# Mutations in a minibinder against an isochorismatase-like domain-containing protein

Target, isochorismatase-like domain-containing protein: MTTTAFPSGTALVLVDLQHWIVSRPVAPHSGAAVVRAAARLKAAFEAAGRPVVLVRHARLDGSDGGPDSHVNRFAAEVAARPGNEVVTKYTISAFAGTDLDALLRRLGATALVVAGIATEYGVGETVRGAVSLGHPVTVVEDAVSALSAPAHTAALAALRGLGVTVTSTDELIGPAD

Starting binder: RISYEEYAGKIKNKRAEDLRFELFFAKDDLEKTEANLKTEEDEKIIEWNKKAIAYIKELLAAQ

Computed backbone of the complex, before any changes:
Amino acid sequence: MTTTAFPSGTALVLVDLQHWIVSRPVAPHSGAAVVRAAARLKAAFEAAGRPVVLVRHARLDGSDGGPDSHVNRFAAEVAARPGNEVVTKYTISAFAGTDLDALLRRLGATALVVAGIATEYGVGETVRGAVSLGHPVTVVEDAVSALSAPAHTAALAALRGLGVTVTSTDELIGPAD
Amino acid sequence: RISYEEYAGKIKNKRAEDLRFELFFAKDDLEKTEANLKTEEDEKIIEWNKKAIAYIKELLAAQ
């Protein structure tokens, strides 16, 4: 069993865990539950010296006040720390129109663990982008959530069909003490 | 918020998955603004989003 030790080259990517998104009614896991799981993942990756990338969505129409507005700040439990990376996206995939691919290469990332909201939107499209670039991807099913439970289940099934590994927080980093 | 005309120009060549993403946000913004309608600025936001929704649906139908 090696689920508590990450291979070198594994990076954590947290998608859109910002105030206005985490406060939405999501399922099957609440925004608060996703944030709690993501915080455990973030702490584990930091403790192992592995990269953490926080992705923030900003609205194309500017109606949200821009990437630094209050509604776009990361939830406190997953706030950026020195050593973390932040990427701002304006479209559904974190790779589209951003430096994410170049950043991951500079960080030495060859495999990704992905969490965040929403499973069928930003998470799903970001994972598809990573797969198309040749990265092995693991999605943490209790650290993602969707606009509905059926959408979550369908999105995970589709990602499994692409060869994405789906695991849980406890399986990846061990149960909480 | 950018003008409707500038926004329409930014989205006209977007792929269907990006347009569905924009549609979701426009509908969400419209619903929340209608639920809390208080000012003339709120009325302008409602009109902006109604135009955006109609255009996005037109773009999706053309694909």

However plausible they seem, the structures and binding effects below were all computed, not measured.

## Step 1: F25S

Binder F25, which lay in helix 2 against target W20, H57 and R59, was cut back to serine. Predicted binding was sharply reduced relative to the starting design, and the variant could not be placed reliably on the target. Serine was probably too small and polar to cover this patch.

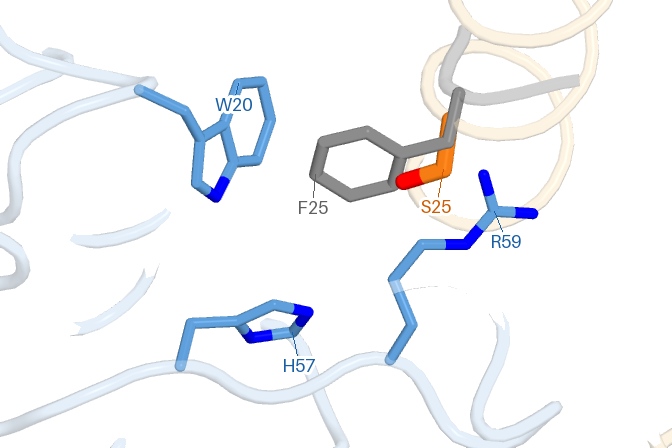
F25S beside target W20, H57 and R59, with the old side chain gray, the new one orange and target residues blue. Each close-up shows one of several predicted models, with close polar atoms joined by dashes; a bond that most other predictions lack is treated as absent in the text.

## Step 2: Y7H and D18Q

Binder Y7 in helix 1 rested on target D61, while D18 in helix 2 grazed target T91 and I92. Changing them to histidine and glutamine was strongly disfavored by the calculation. No dependable model of the complex emerged, and the effects of the two mutations could not be separated.

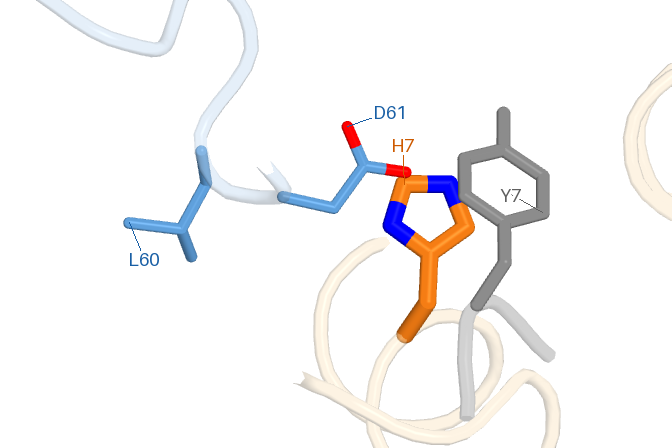
Y7H with target L60 and D61.

## Step 3: R1V and K32N

Valine replaced the binder's N-terminal R1, which formed a salt bridge with target D61, touched S63 and lay near the like-charged R59. Asparagine replaced K32, in helix 2 near target R24. The variant was predicted to bind far worse, with no well-defined position on the target. Losing the salt bridge may have outweighed any relief of repulsion.

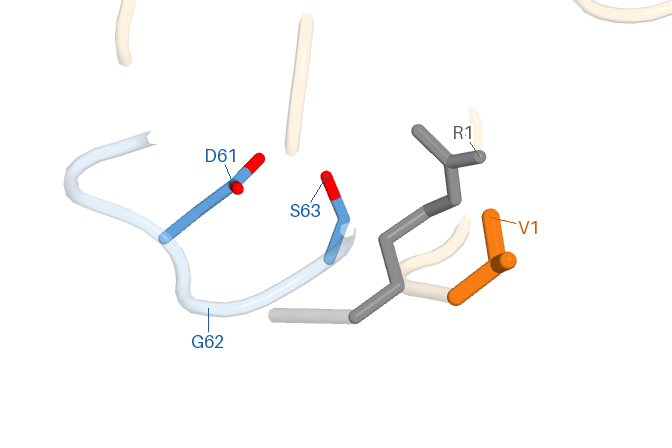
R1V with target D61, G62 and S63.

## Step 4: K10T

K10, in binder helix 1, leaned against target L60 and was changed to threonine. This mutation alone was expected to reduce affinity greatly, and it left the binding mode uncertain. A short, β-branched side chain probably could not reach L60 as lysine's methylene groups did, and may also have weakened the helix.

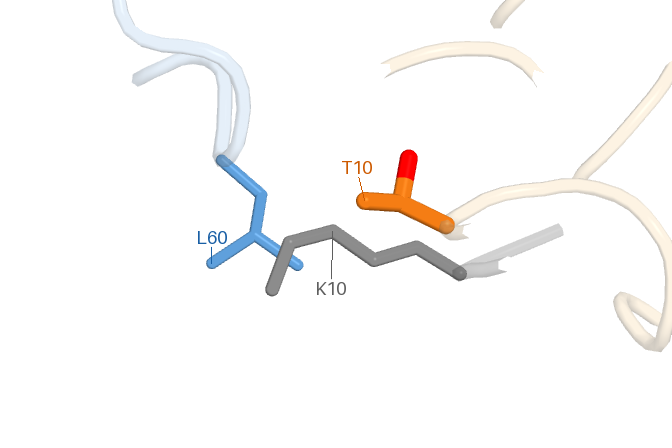
K10T with target L60.

## Step 5: R1N and W48A

Two binder contacts with target D61 were changed together: the salt-bridging R1 became asparagine, and W48 in helix 3 became alanine. The pair was predicted to impair binding severely, and the modelled complex was unreliable. Removing both a countercharge and a broad ring from around D61 was a plausible cause.

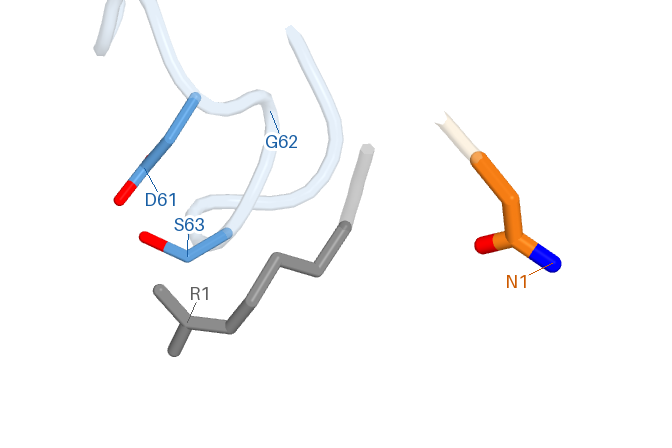
R1N with target D61, G62 and S63, the variant superimposed on the earlier design's pose.

## Step 6: F25L

Leucine replaced binder F25 against target W20, H57 and R59. Predicted binding was greatly improved, and this variant succeeded the starting design as the running best.

L25 kept the contacts with W20 and R59 but not H57. Nearby, binder F24 gained contact with target Y121, and binder F21 lost contact with target T91. Leucine probably fitted more easily than a rigid ring while still offering a nonpolar surface to the tryptophan and the arginine's hydrocarbon stem.

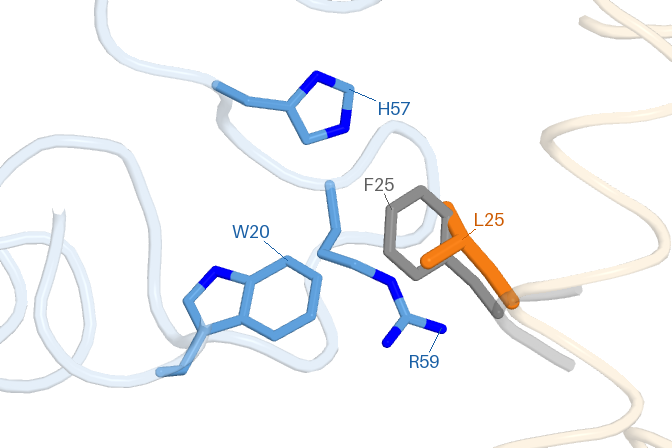
F25L with target W20, H57 and R59.

## Step 7: E17P

Binder E17, at the start of helix 2, touched the like-charged target E125. Its replacement by proline was favored by the calculation and carried forward.

P17 still touched E125, and binder R15 gained a salt bridge to that glutamate, although binder F24 lost target Y121. Removing the negative charge likely relieved repulsion and let the arginine pair with E125. Proline is also generally well tolerated in a helix's first turn.

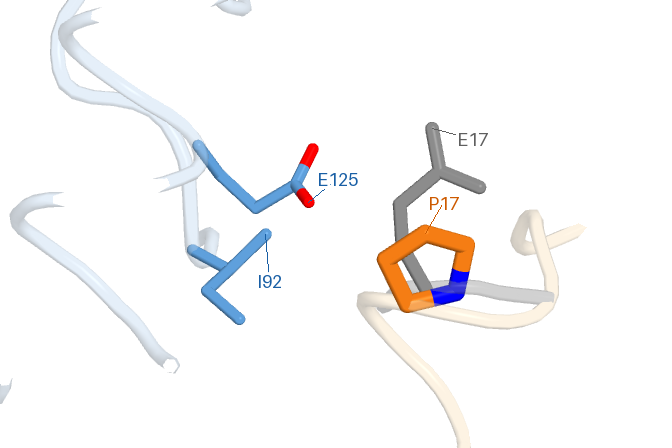
E17P with target I92 and E125.

## Step 8: I2V and K14L

Binder I2, which touched target D61 and shared a backbone-to-backbone hydrogen bond with it, became valine. K14, a loop residue brushing target L60 and T91, became leucine. The variant was predicted to bind better and became the running best.

Both new residues kept their predecessors' contacts. Elsewhere, binder Y7 reached target L60, binder K10 hydrogen-bonded to the L60 backbone, and binder D18 settled against target T91. This suggested a subtle reseating of the binder, attributable to either mutation or both.

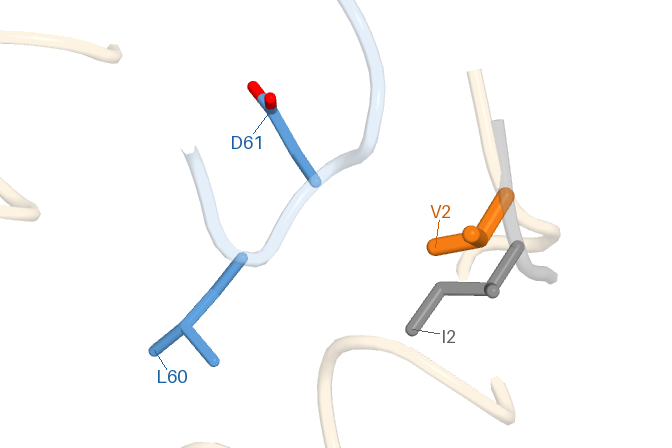
I2V with target L60 and D61.

## Step 9: V2H

Histidine replaced binder V2, whose backbone was paired with that of target D61. Predicted binding was essentially unchanged, so valine stayed. H2 kept the hydrogen bond and also touched target G62. Binder E22 gained contact with target L60, while binder K10 lost its hydrogen bond there. A backbone interaction could explain why such different side chains served equally.

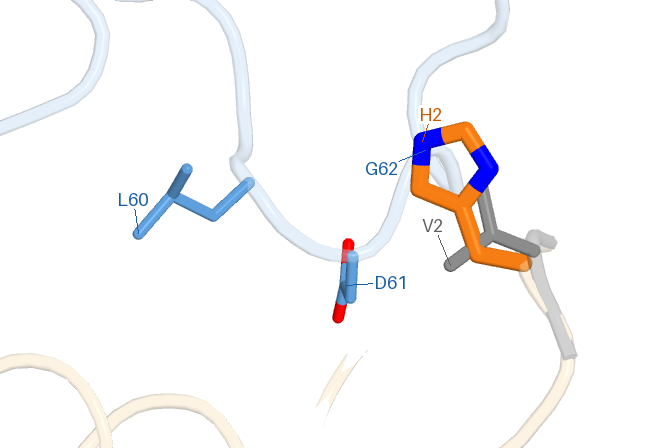
V2H with target L60, D61 and G62.

## Step 10: V2K and L25Q

Binder V2, against target D61, became lysine, and L25, against target W20 and R59, became glutamine. The calculation strongly disfavored the combination.

K2 preserved the D61 contacts, whereas Q25 left W20, stayed on R59 and hydrogen-bonded to target H57. Binder R1 gained target S63, but binder K10 lost its hold on target L60, and binder R15 its bridge to target E125. A polar amide beside W20 was the likelier problem, though it was not tested alone.

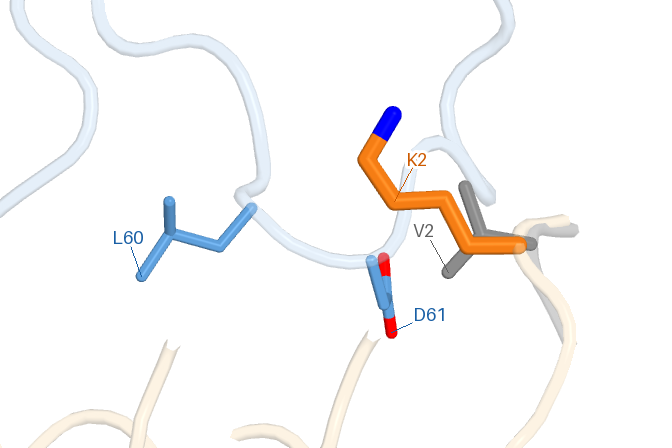
V2K with target L60 and D61.

## Step 11: D18S and D29N

In binder helix 2, D18 touched target T91 and hydrogen-bonded to the I92 backbone, while D29 formed a salt bridge with target R59 near the like-charged D61. With serine and asparagine in their places, predicted binding was much reduced.

S18 only skimmed T91 and I92, and N29 only skimmed R59 and S63. The bridge from binder R15 to target E125 also disappeared. Either carboxylate, or both, may have helped hold the helix in register.

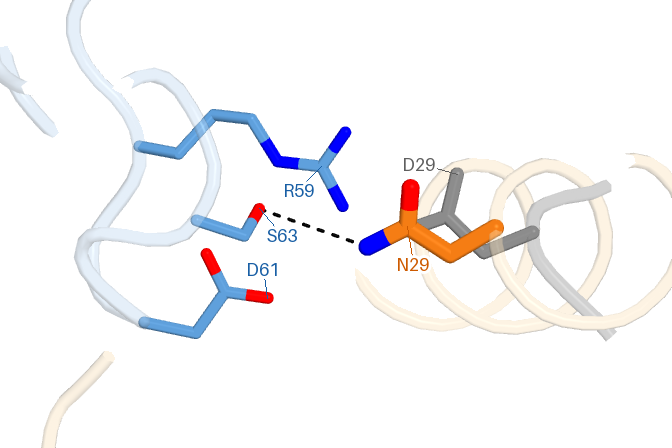
D29N with target R59, D61 and S63.

## Step 12: R1N and V2R

Binder R1 and V2 held target D61 through a salt bridge and a backbone hydrogen bond, respectively. Mutating them to asparagine and arginine was expected to reduce affinity. N1 made no lasting contact, while R2 took over the salt bridge and touched target S63 but lacked the backbone bond. Shifting the charge along the chain apparently did not replace the original two-point grip.

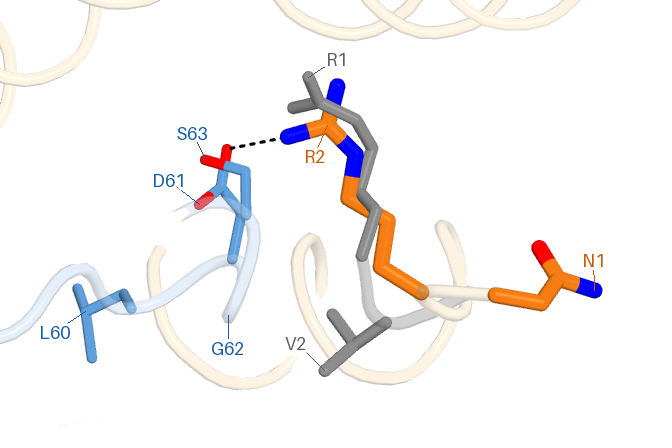
V2R and R1N with target L60, D61, G62 and S63.

## Step 13: R20L and K32E

In helix 2, binder R20, in glancing contact with target Y121, became leucine, and K32, near target R24, became glutamate. The calculation showed no real preference, and neither mutation was kept. L20 remained marginal, and E32 formed no stable pair with R24, suggesting that both positions were peripheral.

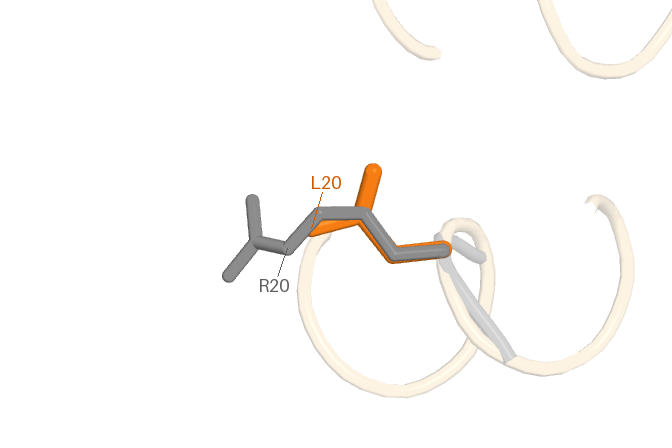
R20L, with no target residue near enough to draw.

## Step 14: R1K and F24Y

Lysine replaced binder R1, the partner of target D61, and tyrosine replaced binder F24, which lay in helix 2 against target R24 and L147. The variant was predicted to bind about as well as the running best, which was retained.

K1 kept the salt bridge, though close to the positive target R59. Y24 kept both contacts and added a hydrogen bond to target R24. Each conservative change seemed to preserve the chemistry that mattered.

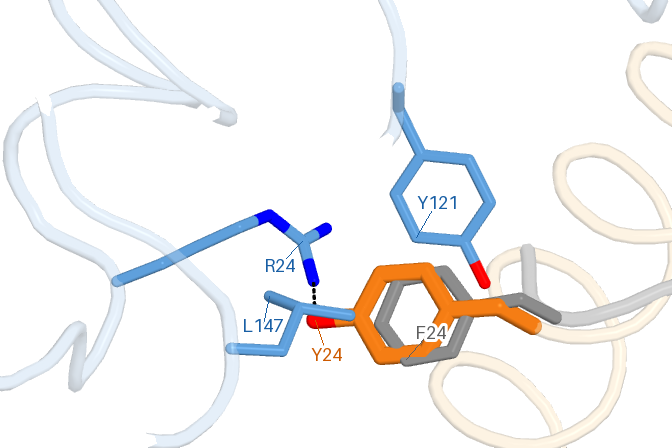
F24Y with target R24, Y121 and L147.

## Step 15: D18Y

Binder D18, touching target T91 and hydrogen-bonded to the I92 backbone, became tyrosine. A large loss of affinity was predicted. Y18 lay against both residues but made no such bond. The site probably needed a compact acceptor for the backbone amide, which a bulky ring could not supply.

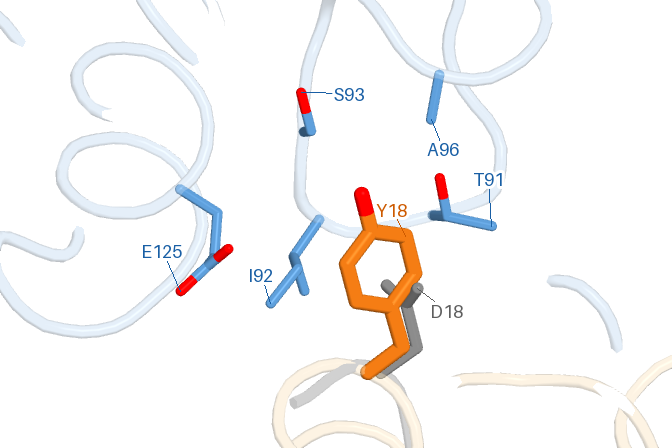
D18Y with target T91, I92, S93, A96 and E125.

## Step 16: R1D and E22T

Binder R1, paired with target D61, became aspartate, and E22, in helix 2 at the fringe of target L60 and Y90, became threonine. Together they were predicted to impair binding heavily.

Neither new residue engaged the target consistently. The hydrogen bonds from binder V2 and K10 to the backbone of target D61 and L60 were lost too. Repulsion from D61 may have pushed the N-terminus away, although E22T could have contributed.

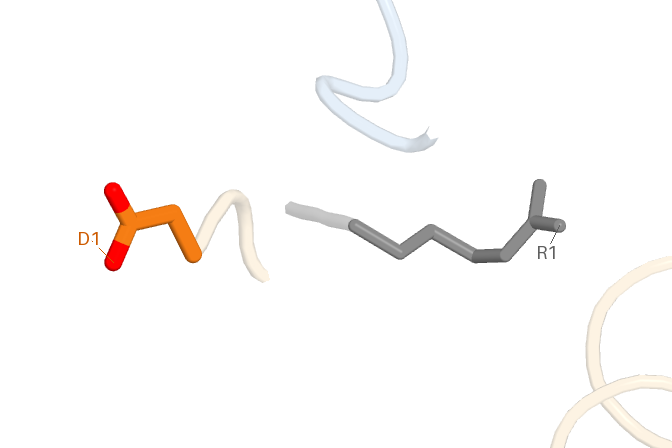
R1D, with the old binder superimposed on the new pose and no target residue near enough to draw.

## Step 17: A35K and K44E

Binder A35 in helix 2 and K44 in helix 3, neither in sustained contact with the target, became lysine and glutamate. Predicted binding hardly moved, and the running best stood. The new side chains also stayed off the interface, which likely explained the tolerance.

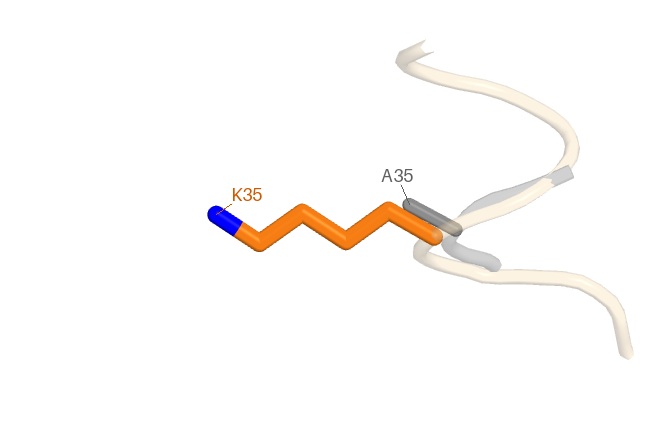
A35K, with no target residue within drawing range.

## Step 18: F24R

Arginine replaced binder F24 against target R24 and L147. Affinity was expected to stay about the same, and phenylalanine was kept. The new arginine still touched L147 but sat near the like-charged target R24, from which binder K32 was now more distant. Its long stem may have stood in for the ring, with one repulsion traded for another.

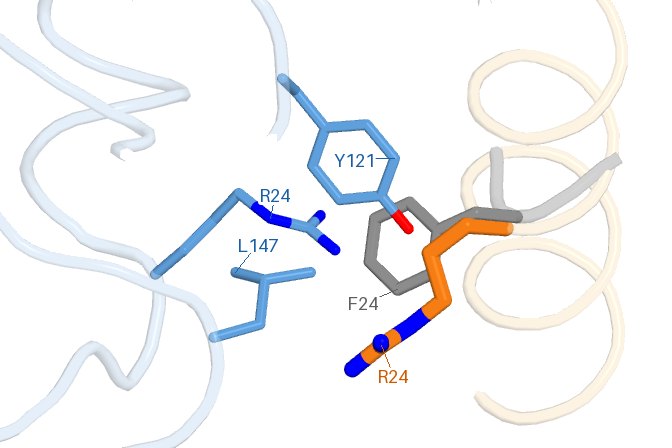
F24R with target R24, Y121 and L147.

## Step 19: L25D

Binder L25, nestled against target W20 and R59, became aspartate. This mutation was strongly disfavored by the calculation. D25 formed salt bridges with target R24 and R59, but the W20 contact vanished and binder D29 lost its own bridge to R59. The new charge pairs apparently could not repay the lost hydrophobic contact and the cost of desolvating a carboxylate.

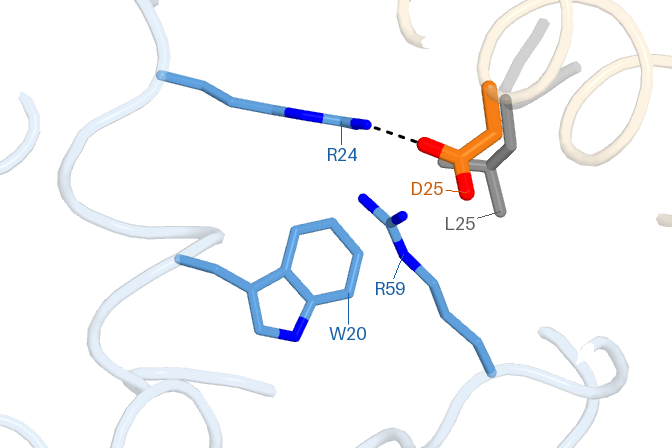
L25D with target W20, R24 and R59.

## The final design

The best design carried I2V, K14L, E17P and F25L. It had a confidently modelled interface and was predicted to bind far better than the starting binder.

Final binder: RVSYEEYAGKIKNLRAPDLRFELFLAKDDLEKTEANLKTEEDEKIIEWNKKAIAYIKELLAAQ

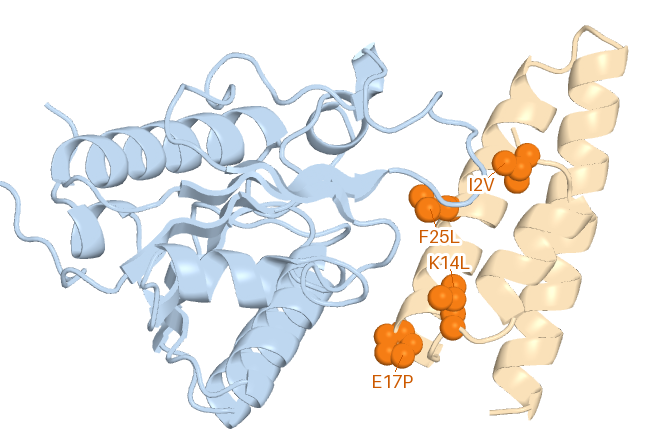
The whole final complex, with the target pale blue, the binder pale orange and side chains that differ from the start as orange spheres.

## What the target wants from a binder

Along binder helix 2, the predictions favored a medium-sized aliphatic side chain at position 25, facing target W20 and R59. Leucine far outperformed phenylalanine, while serine and aspartate were heavily penalized. They also favored aspartate at 18 for the backbone of target I92, and proline over glutamate at 17, where binder R15 could then pair with target E125. Binder F21 covered target H57, I92 and Y121, and binder D28 and D29 paired with target R24 and R59, though none of these three was mutated alone.

Around target L60 and D61, the favored designs had a positive charge at binder position 1, a backbone hydrogen bond from position 2 and a long lysine at 10. They also retained the aromatic Y7 and W48, although the evidence for positions 1, 7 and 48 came only from paired mutations.

Binder position 24 accepted phenylalanine, tyrosine or arginine against target L147, and positions 20, 35 and 44 tolerated the changes tried. The predictions argued for avoiding small or polar residues at 25, bulk at 18, acidic residues at 1 and 17, and added side-chain contacts that come at the expense of the hydrogen bonds to the backbone of target D61 and I92.